Client: How does a nanobody grip a site that mixes exposed strand backbone, aromatic rings and charges of both signs? My target is bacterial pyrimidine/purine nucleoside phosphorylase.

Target sequence: MSEPTSTYANVTLDPRANVYFDGKCVSHNFHLADGTRKSAGVILPATLNFGTVAPEVMELHSGACRVRLAGGEDWTSYGAGDSFSVPGDSSFDIEVTEAVSYVCHYG

Starting nanobody: DVQLQASGGGSVQAGGSLRLSCVASQNLNKFNNIGWYRQVPGSQRERVALIQGRTTEYAGSVEGRFTISRDNAKNSIYLQMNNLKPEDSAVYYCRAIGGGSYWGQGTQVTVSS

Backbone model:
């Protein structure tokens, strides 16, 4: 897993947005020089359930939320500088209280 | 409540093509993953193709032959299946994920050699 970065240089950014949950979550895909795909996005205040296919790591850069993974009962609070992992073919509940900025890592 | 209605299955000879359709009762932008799965009797459903945002992914066994697409104006998900093989015979299900996991009723695809 690469180190978290505050900026990404020399990436290929897709200017067409991914729009989820009627705009409560919006992101853009980008690719590193080696072809690795990531996405950067915002989740607005809401309670949402995200499904996964590939494993994901959600790296948070701002905001406040709490997350409950599928199969668990406990909520965990996260903010800037935190990350959490979700298995593939799974889901998580996220309760956002202050708009979250994130980078999603796949695989 | 989310309803998914799949159609377009049928019988075809090996090498042929079919196009599956799935109509959702809600706007597809309400979901973060949509896709197609298939099931042979006695086995678990296997993922065939998915759309996550603007990204598509395929099972290795269908890559290069199947294409998943969506039409948001029609709340529809499609699977174009080309160069079909007998091992593609299965019941095909569309799926939407987000705020829950929702499945369409299956549509049978039968490929004869």
């Amino acid at each position: 897993m690469s180190e978290p970065t505050s900026t990404y240089a020399n990436v290929t950014l897709d200017p067409r947005a991914n729009v989820y949950f009627d705009g409560k979550c919006v992101s853009h895909n980008f690719h590193l020089a080696d072809g690795t795909r990531k996405s950067a996005g915002v989740i607005l205040p809401a309670t949402l359930n995200f499904g996964t296919v590939a494993p994901e790591v959600m790296e948070l850069h701002s905001g406040a939320c709490r997350v409950r993974l599928a199969g668990g009962e406990d909520w965990t609070s996260y903010g800037a500088g935190d990350s959490f992992s979700v298995p593939g073919d799974s889901s998580f509940d996220i309760e956002v209280t202050e708009a979250v900025s994130y980078v999603c890592h796949y695989g | 409540d989310v309803q998914l209605q799949a159609s377009g299955g049928g019988s075809v000879q090996a090498g042929g093509s079919l196009r599956l359709s799935c109509v959702a009762s809600q706007n597809l932008n309400k979901f973060n993953n949509i896709g197609w799965y298939r099931q042979v009797p006695g086995s678990q459903r296997e993922r065939v193709a998915l759309i996550q945002g603007r990204t598509t992914e395929y099972a290795g066994s269908v890559e290069g032959r199947f294409t998943i697409s969506r039409d948001n104006a029609k709340n529809s998900i499609y699977l174009q299946m080309n160069n079909l093989k007998p091992e593609d015979s299965a019941v095909y299900y569309c799926r939407a994920i987000g705020g829950g996991s929702y499945w369409g009723q299956g549509t049978q695809v039968t490929v004869s050699s």

Consultant: Every structure and outcome here is a prediction, with no measured affinity behind it. Initially, the binder's CDR1 lies against target Tyr20, Phe21, Asp22 and Phe50. CDR2 reaches target Arg16 and Arg37, while CDR3 meets target Asn49 and Gly51.

Client: What does Asn32Leu do in CDR1?

Consultant: The calculation strongly disfavors it. Binder Asn32 nestles against target Tyr20, Phe21 and Phe50 and hydrogen-bonds to the Gly51 backbone. Leucine's side chain cannot make that bond, which may be why this candidate has no reliable placement.

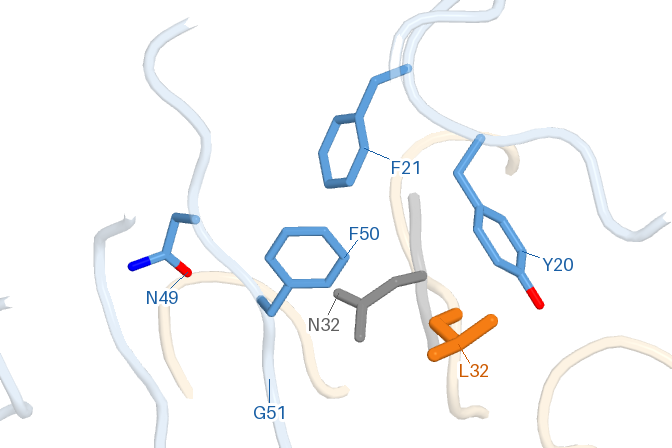
Asn32Leu near target Tyr20, Phe21 and Gly51, with the old side chain gray, the new one orange and target residues blue. Throughout, dashed lines are the polar contacts of just the one model drawn; some don't hold up in repeat predictions, and the text doesn't count them.

Client: And Asn32Ser?

Consultant: Predicted binding is about the same, so asparagine stays. Serine gives up target Tyr20 but keeps Phe21, Phe50 and the Gly51 bond, and other binder residues add contacts nearby. A small hydrogen-bonding group seems sufficient.

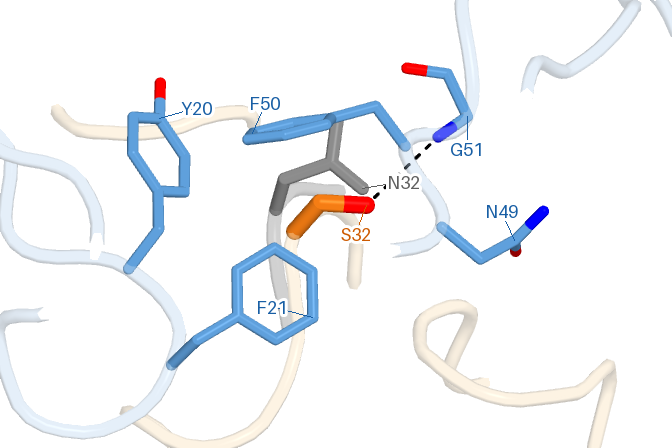
Asn32Ser beside target Phe21, Phe50 and Gly51.

Client: What about Glu57Asp in CDR2?

Consultant: It is favored and becomes the best design so far. Binder Glu57 forms a salt bridge with target Arg37, whereas the shorter aspartate has no lasting contact. The bridge from binder Arg47 to target Asp89 also disappears, so the contacts don't explain the gain.

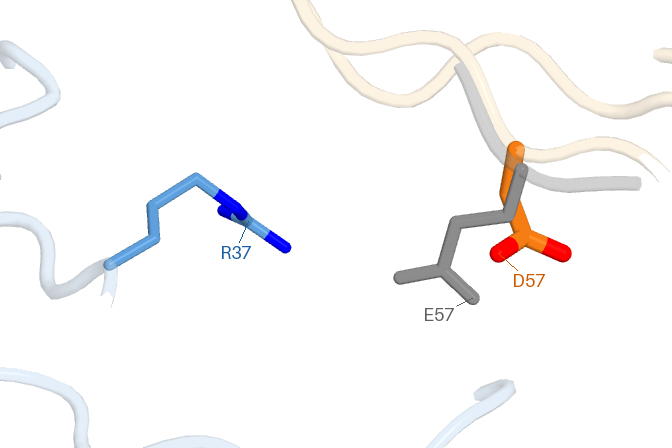
Glu57Asp with target Arg37.

Client: Suppose we add Asn32Asp.

Consultant: Expect a much weaker binder. Asparagine's aromatic contacts and backbone bond give way to an uncertain binding mode. Aspartate is similar in shape, but probably suffers from carrying a charge among the rings and having no hydrogen to donate to target Gly51.

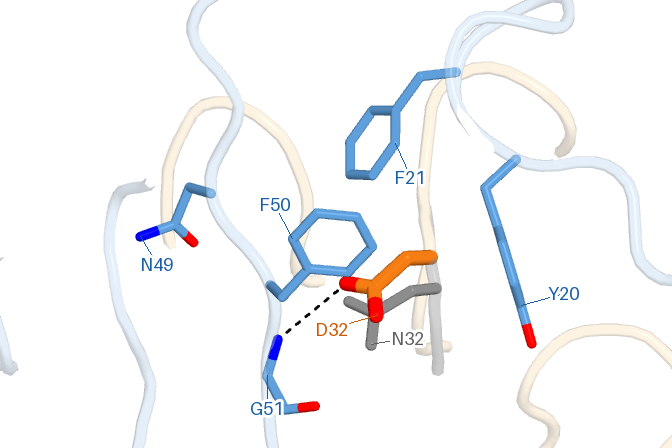
Asn32Asp among target Tyr20, Phe21, Phe50 and Gly51.

Client: How does Gly99Ser fare in CDR3?

Consultant: The calculation has no real preference, and glycine stays. Binder Gly99 bonds backbone to backbone with target Asn49, while serine only grazes Asn49 and Phe21. That bond appears dispensable.

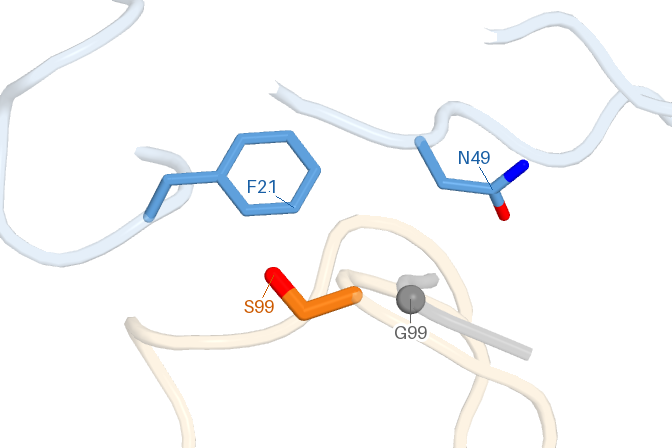
Gly99Ser near target Phe21 and Asn49.

Client: And something larger, Gly99Tyr?

Consultant: Again the prediction hardly moves, and the mutation is left out. Tyrosine trades the bond to target Asn49 for packing against Phe21 and Leu48, suggesting there is room for bulk but little reward.

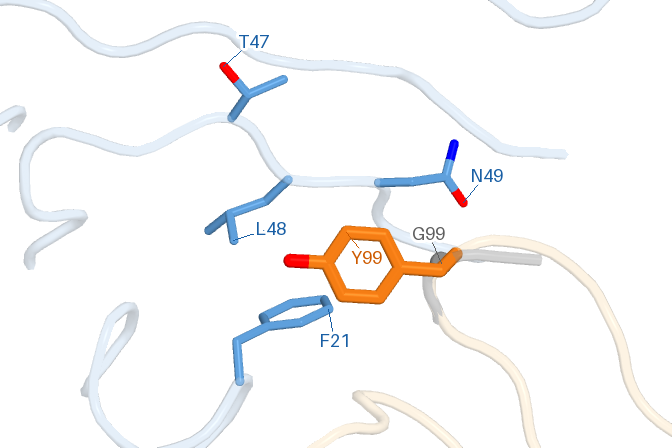
Gly99Tyr beside target Phe21 and Leu48.

Client: What happens with Arg54Glu/Gly99Asn?

Consultant: This candidate is expected to be a stronger binder, and both mutations carry forward. Binder Arg54 holds a positive charge near target Arg16; glutamate makes a salt bridge there and preserves the backbone bond to target Asn18. Binder Asn99 keeps the backbone pairing with target Asn49 and adds contact with Phe21. Elsewhere, binder Arg47 regains its bridge, while Leu50 and Ile97 lose packing. Relieving repulsion is a plausible reason, but neither mutation can take sole credit.

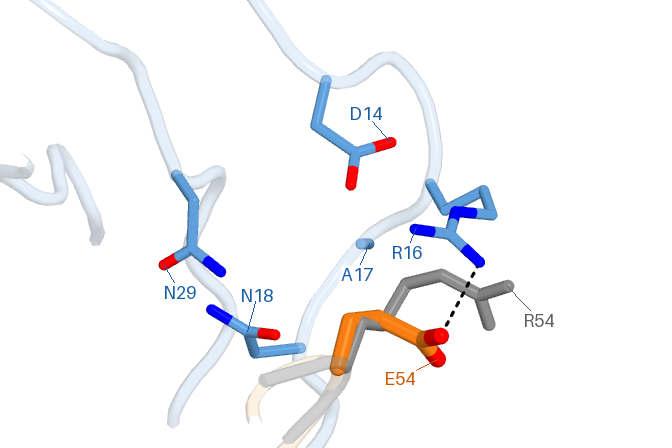
Arg54Glu with target Arg16, Ala17 and Asn18.

Client: From there, what about Asn99Met?

Consultant: It comes out level in the calculation, so Asn99 remains. Methionine keeps the backbone pairing with target Asn49, loses asparagine's other hydrogen bond to it, and extends the packing from Phe21 to Leu48 and Asn49. These changes may cancel.

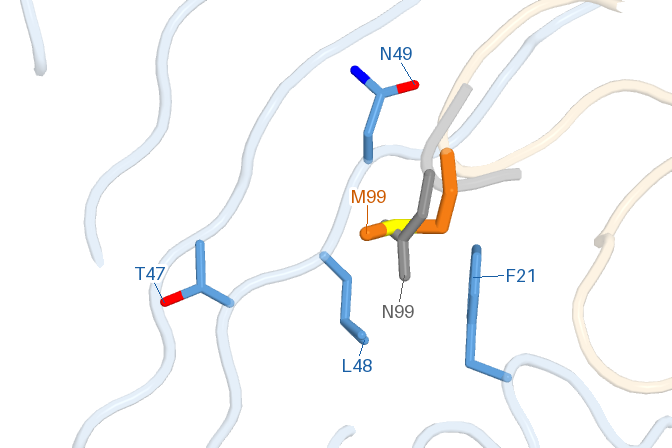
Asn99Met near target Phe21, Leu48 and Asn49.

Client: How about Lys30Ser in CDR1?

Consultant: The calculation favors it, and it joins the best design so far. Lysine's packing and salt bridge with target Asp22 become a hydrogen bond, and binder Leu50 regains contact with target Val53. An exposed salt bridge may be worth little once a long, flexible side chain must be held still.

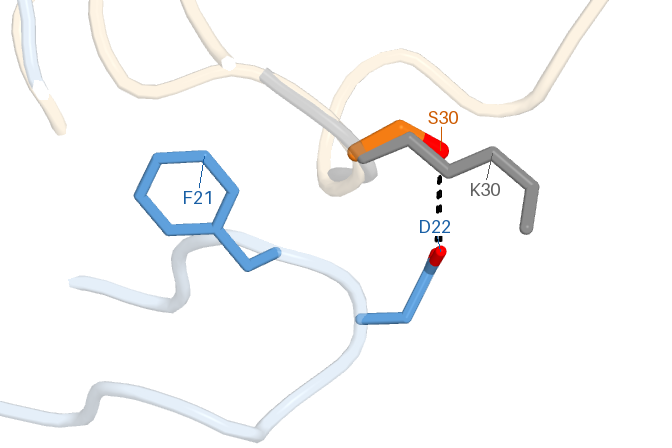
Lys30Ser beside target Phe21 and Asp22.

Client: What does Gln52Arg do in CDR2?

Consultant: A weaker binder is expected. Like glutamine, arginine rests against target Tyr20, and it adds a salt bridge to target Glu56. The contacts alone don't explain the loss, though stripping water from the charges might cost more than the bridge returns.

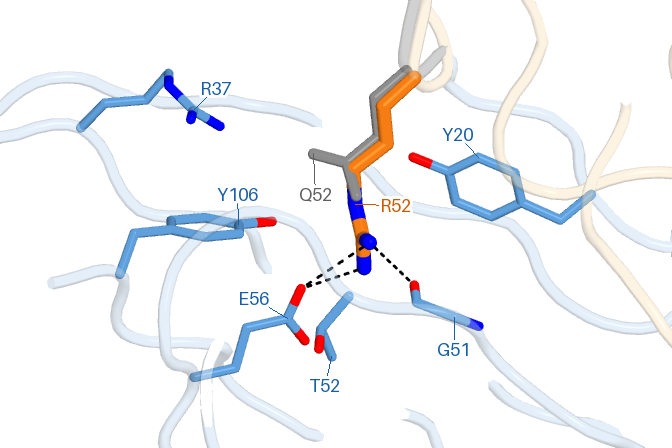
Gln52Arg among target Tyr20, Arg37 and Glu56.

Client: And Asn99Pro?

Consultant: It is heavily disfavored. Asparagine engages target Phe21 and Asn49, but proline yields no dependable complex. Proline lacks a backbone NH, yet serine and tyrosine lose the Asn49 bond harmlessly, so I suspect its rigid ring also distorts the loop.

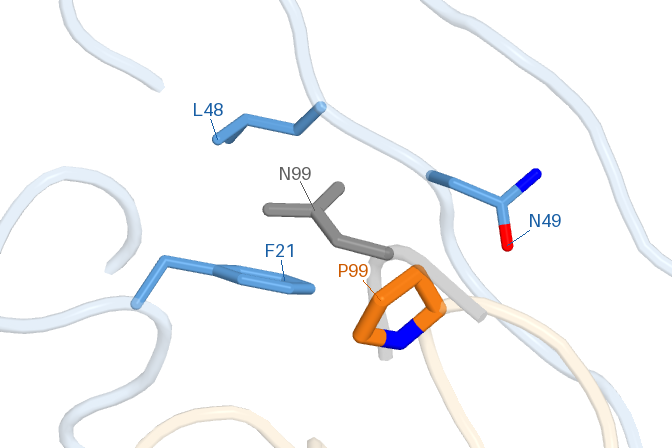
Asn99Pro near target Phe21, Leu48 and Asn49.

Client: What about Asn32Val/Gln52Met?

Consultant: That pair is expected to bind far more weakly. The original residues both touch target Tyr20, and binder Asn32 bonds to target Gly51; with both replaced, the nanobody cannot be placed with confidence. This candidate alone cannot divide the blame.

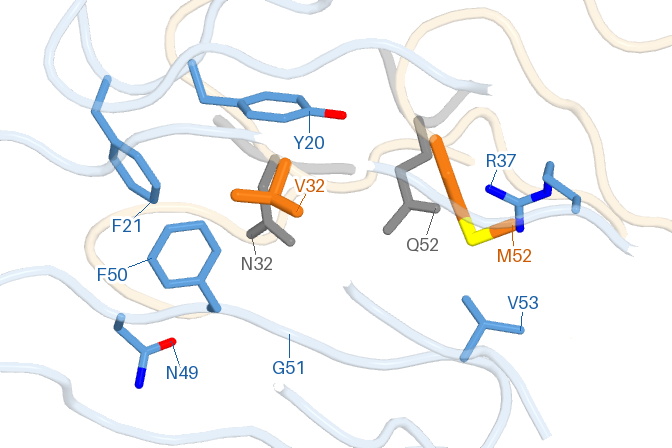
Asn32Val/Gln52Met with target Tyr20, Phe21, Phe50 and Gly51.

Client: How does Ile97Leu do in CDR3?

Consultant: It is favored by the calculation and is kept. Isoleucine only brushes target Gly51, whereas leucine settles against it, although binder Ser30 loses its bond to target Asp22. Moving the branch one carbon outward probably gives a closer fit over the glycine, which has no side chain in the way.

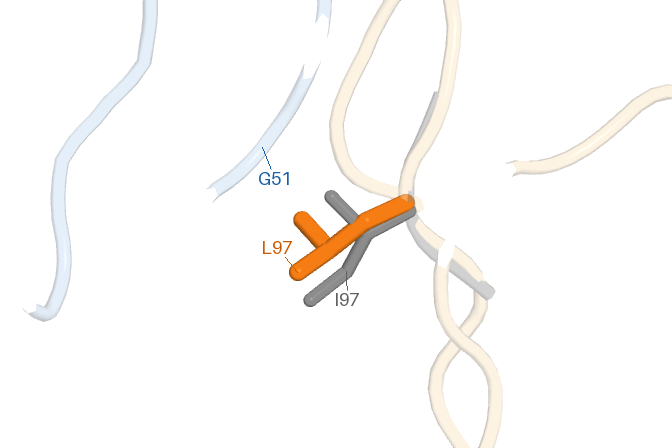
Ile97Leu beside target Gly51.

Client: Suppose we then make Gln52Arg/Leu97Val.

Consultant: The calculation disfavors that by a wide margin. Binder residue 52 exchanges target Tyr20 for a bridge to Glu56, and the shorter valine scarcely reaches target Gly51. Both packing losses may contribute, and the return of binder Ser30's hydrogen bond doesn't rescue the candidate.

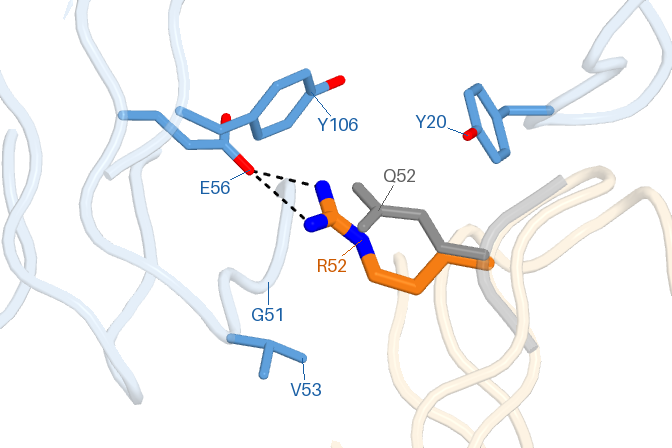
Gln52Arg near target Tyr20, Gly51 and Glu56.

Client: And Gln52Arg alone, with Leu97 in place?

Consultant: It is disfavored, though less severely. Arginine keeps target Tyr20 and adds Tyr106 packing, a Gly51 backbone bond and the Glu56 bridge, so more contacts need not mean stronger predicted binding. The comparison also suggests that valine adds to the pair's loss.

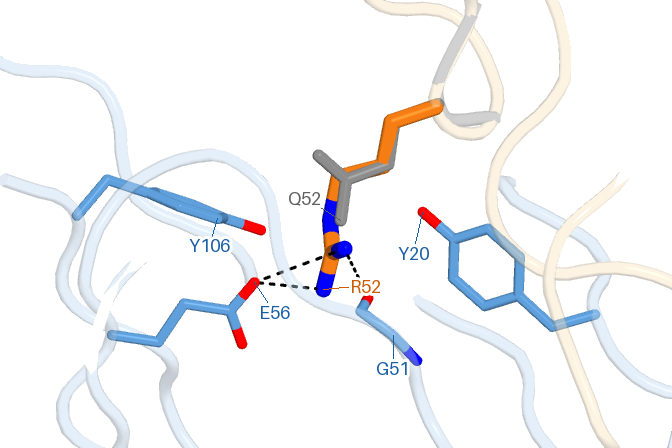
Gln52Arg with target Tyr20, Gly51, Glu56 and Tyr106.

Client: What does Asn32Val do by itself?

Consultant: It is expected to be a much weaker binder. Valine retains contact with target Tyr20, Phe21 and Phe50 but loses the Gly51 hydrogen bond. Alongside serine's tolerance, this points to that bond as the position's main requirement.

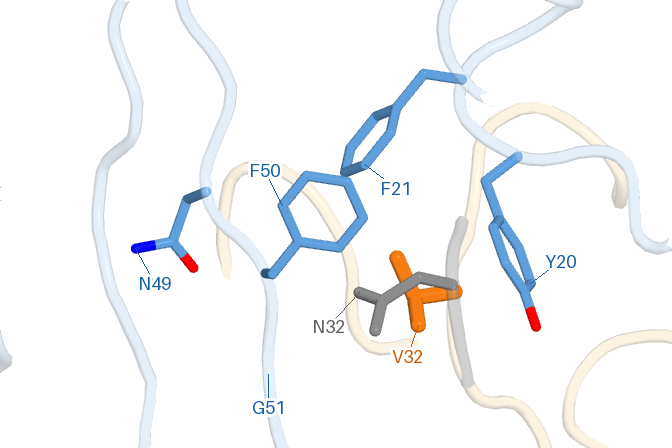
Asn32Val among target Tyr20, Phe21, Phe50 and Gly51.

Client: How about Gln52Arg/Glu54Arg?

Consultant: The combination is sharply disfavored. Binder Arg52 again adds a bridge to target Glu56, but residue 54 swaps its bridge to target Arg16 for a meeting of like charges. Since Gln52Arg alone costs less, repulsion probably deepens the loss.

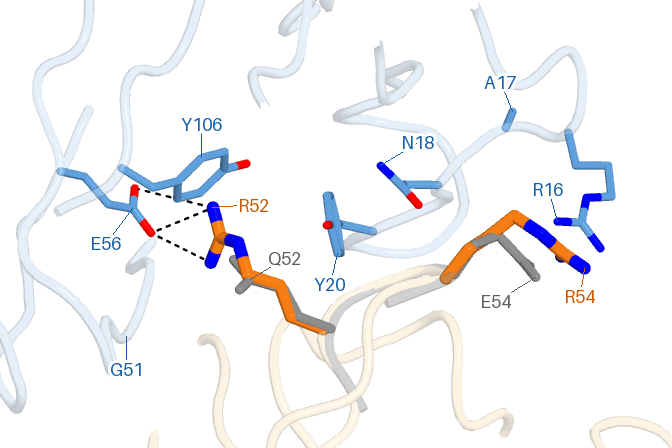
Gln52Arg/Glu54Arg near target Arg16, Tyr20 and Glu56.

Client: And Asn33Asp in CDR1?

Consultant: Far weaker binding is predicted. Asparagine only skims target Val53, aspartate skims Val53 and Gly51, and binder Gln52 loses its hold on target Tyr20. Such light contacts explain little, though an unpartnered charge near the interface could be costly.

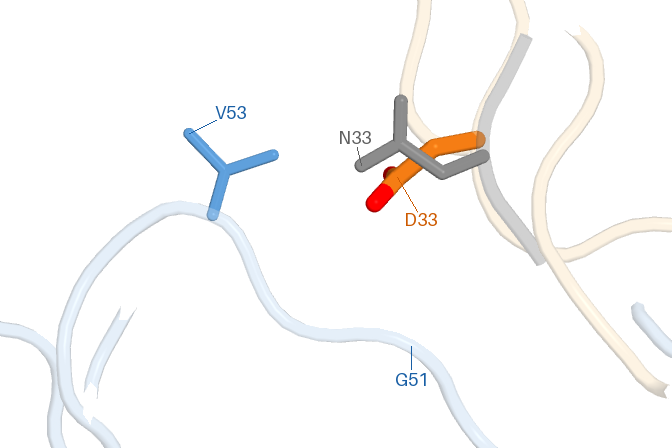
Asn33Asp beside target Gly51 and Val53.

Client: Which design comes out best overall?

Consultant: The one carrying Lys30Ser/Arg54Glu/Glu57Asp/Ile97Leu/Gly99Asn. It is expected to be a much stronger binder than the start, and its interface is modelled with confidence.

Its sequence: DVQLQASGGGSVQAGGSLRLSCVASQNLNSFNNIGWYRQVPGSQRERVALIQGETTDYAGSVEGRFTISRDNAKNSIYLQMNNLKPEDSAVYYCRALGNGSYWGQGTQVTVSS

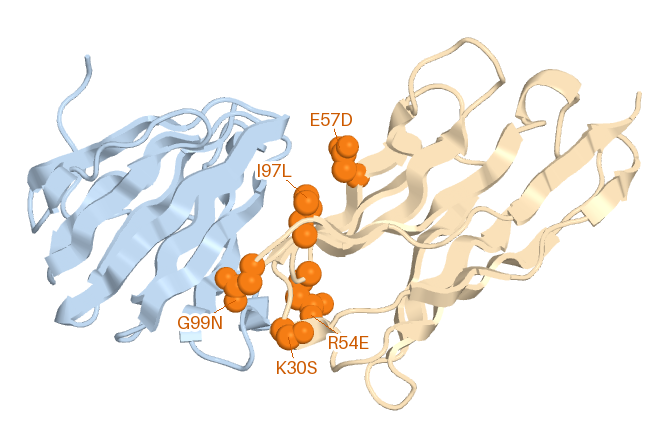
The whole final complex, with the target pale blue, the binder pale orange and side chains that differ from the start as orange spheres.

Client: So what does this target want from a binder?

Consultant: The predictions favor hydrogen bonds to its exposed backbone, surrounded by close packing. Binder position 32 suits a small, neutral donor, asparagine or serine, reaching target Gly51 among the aromatic rings. They also favor glutamate at binder 54 opposite target Arg16, leucine at 97 over target Gly51, and glutamine at 52 against target Tyr20. Serine at binder 30 and aspartate at 57 are preferred, though neither holds a steady contact in the final model. Position 99, beside target Asn49, accepts varied side chains.

Binder Asn29 pairs with the backbone of target Phe21 and Asp22, binder Leu50 covers target Val53, and binder Thr55 meets target Asn29 and Arg37, but no candidate tests alternatives there.

On the binder, the predictions argue against leucine, valine or aspartate at 32, aspartate at 33, arginine at 52 or 54, proline at 99, and probably valine at 97. An extra salt bridge is not by itself a reason to expect stronger binding.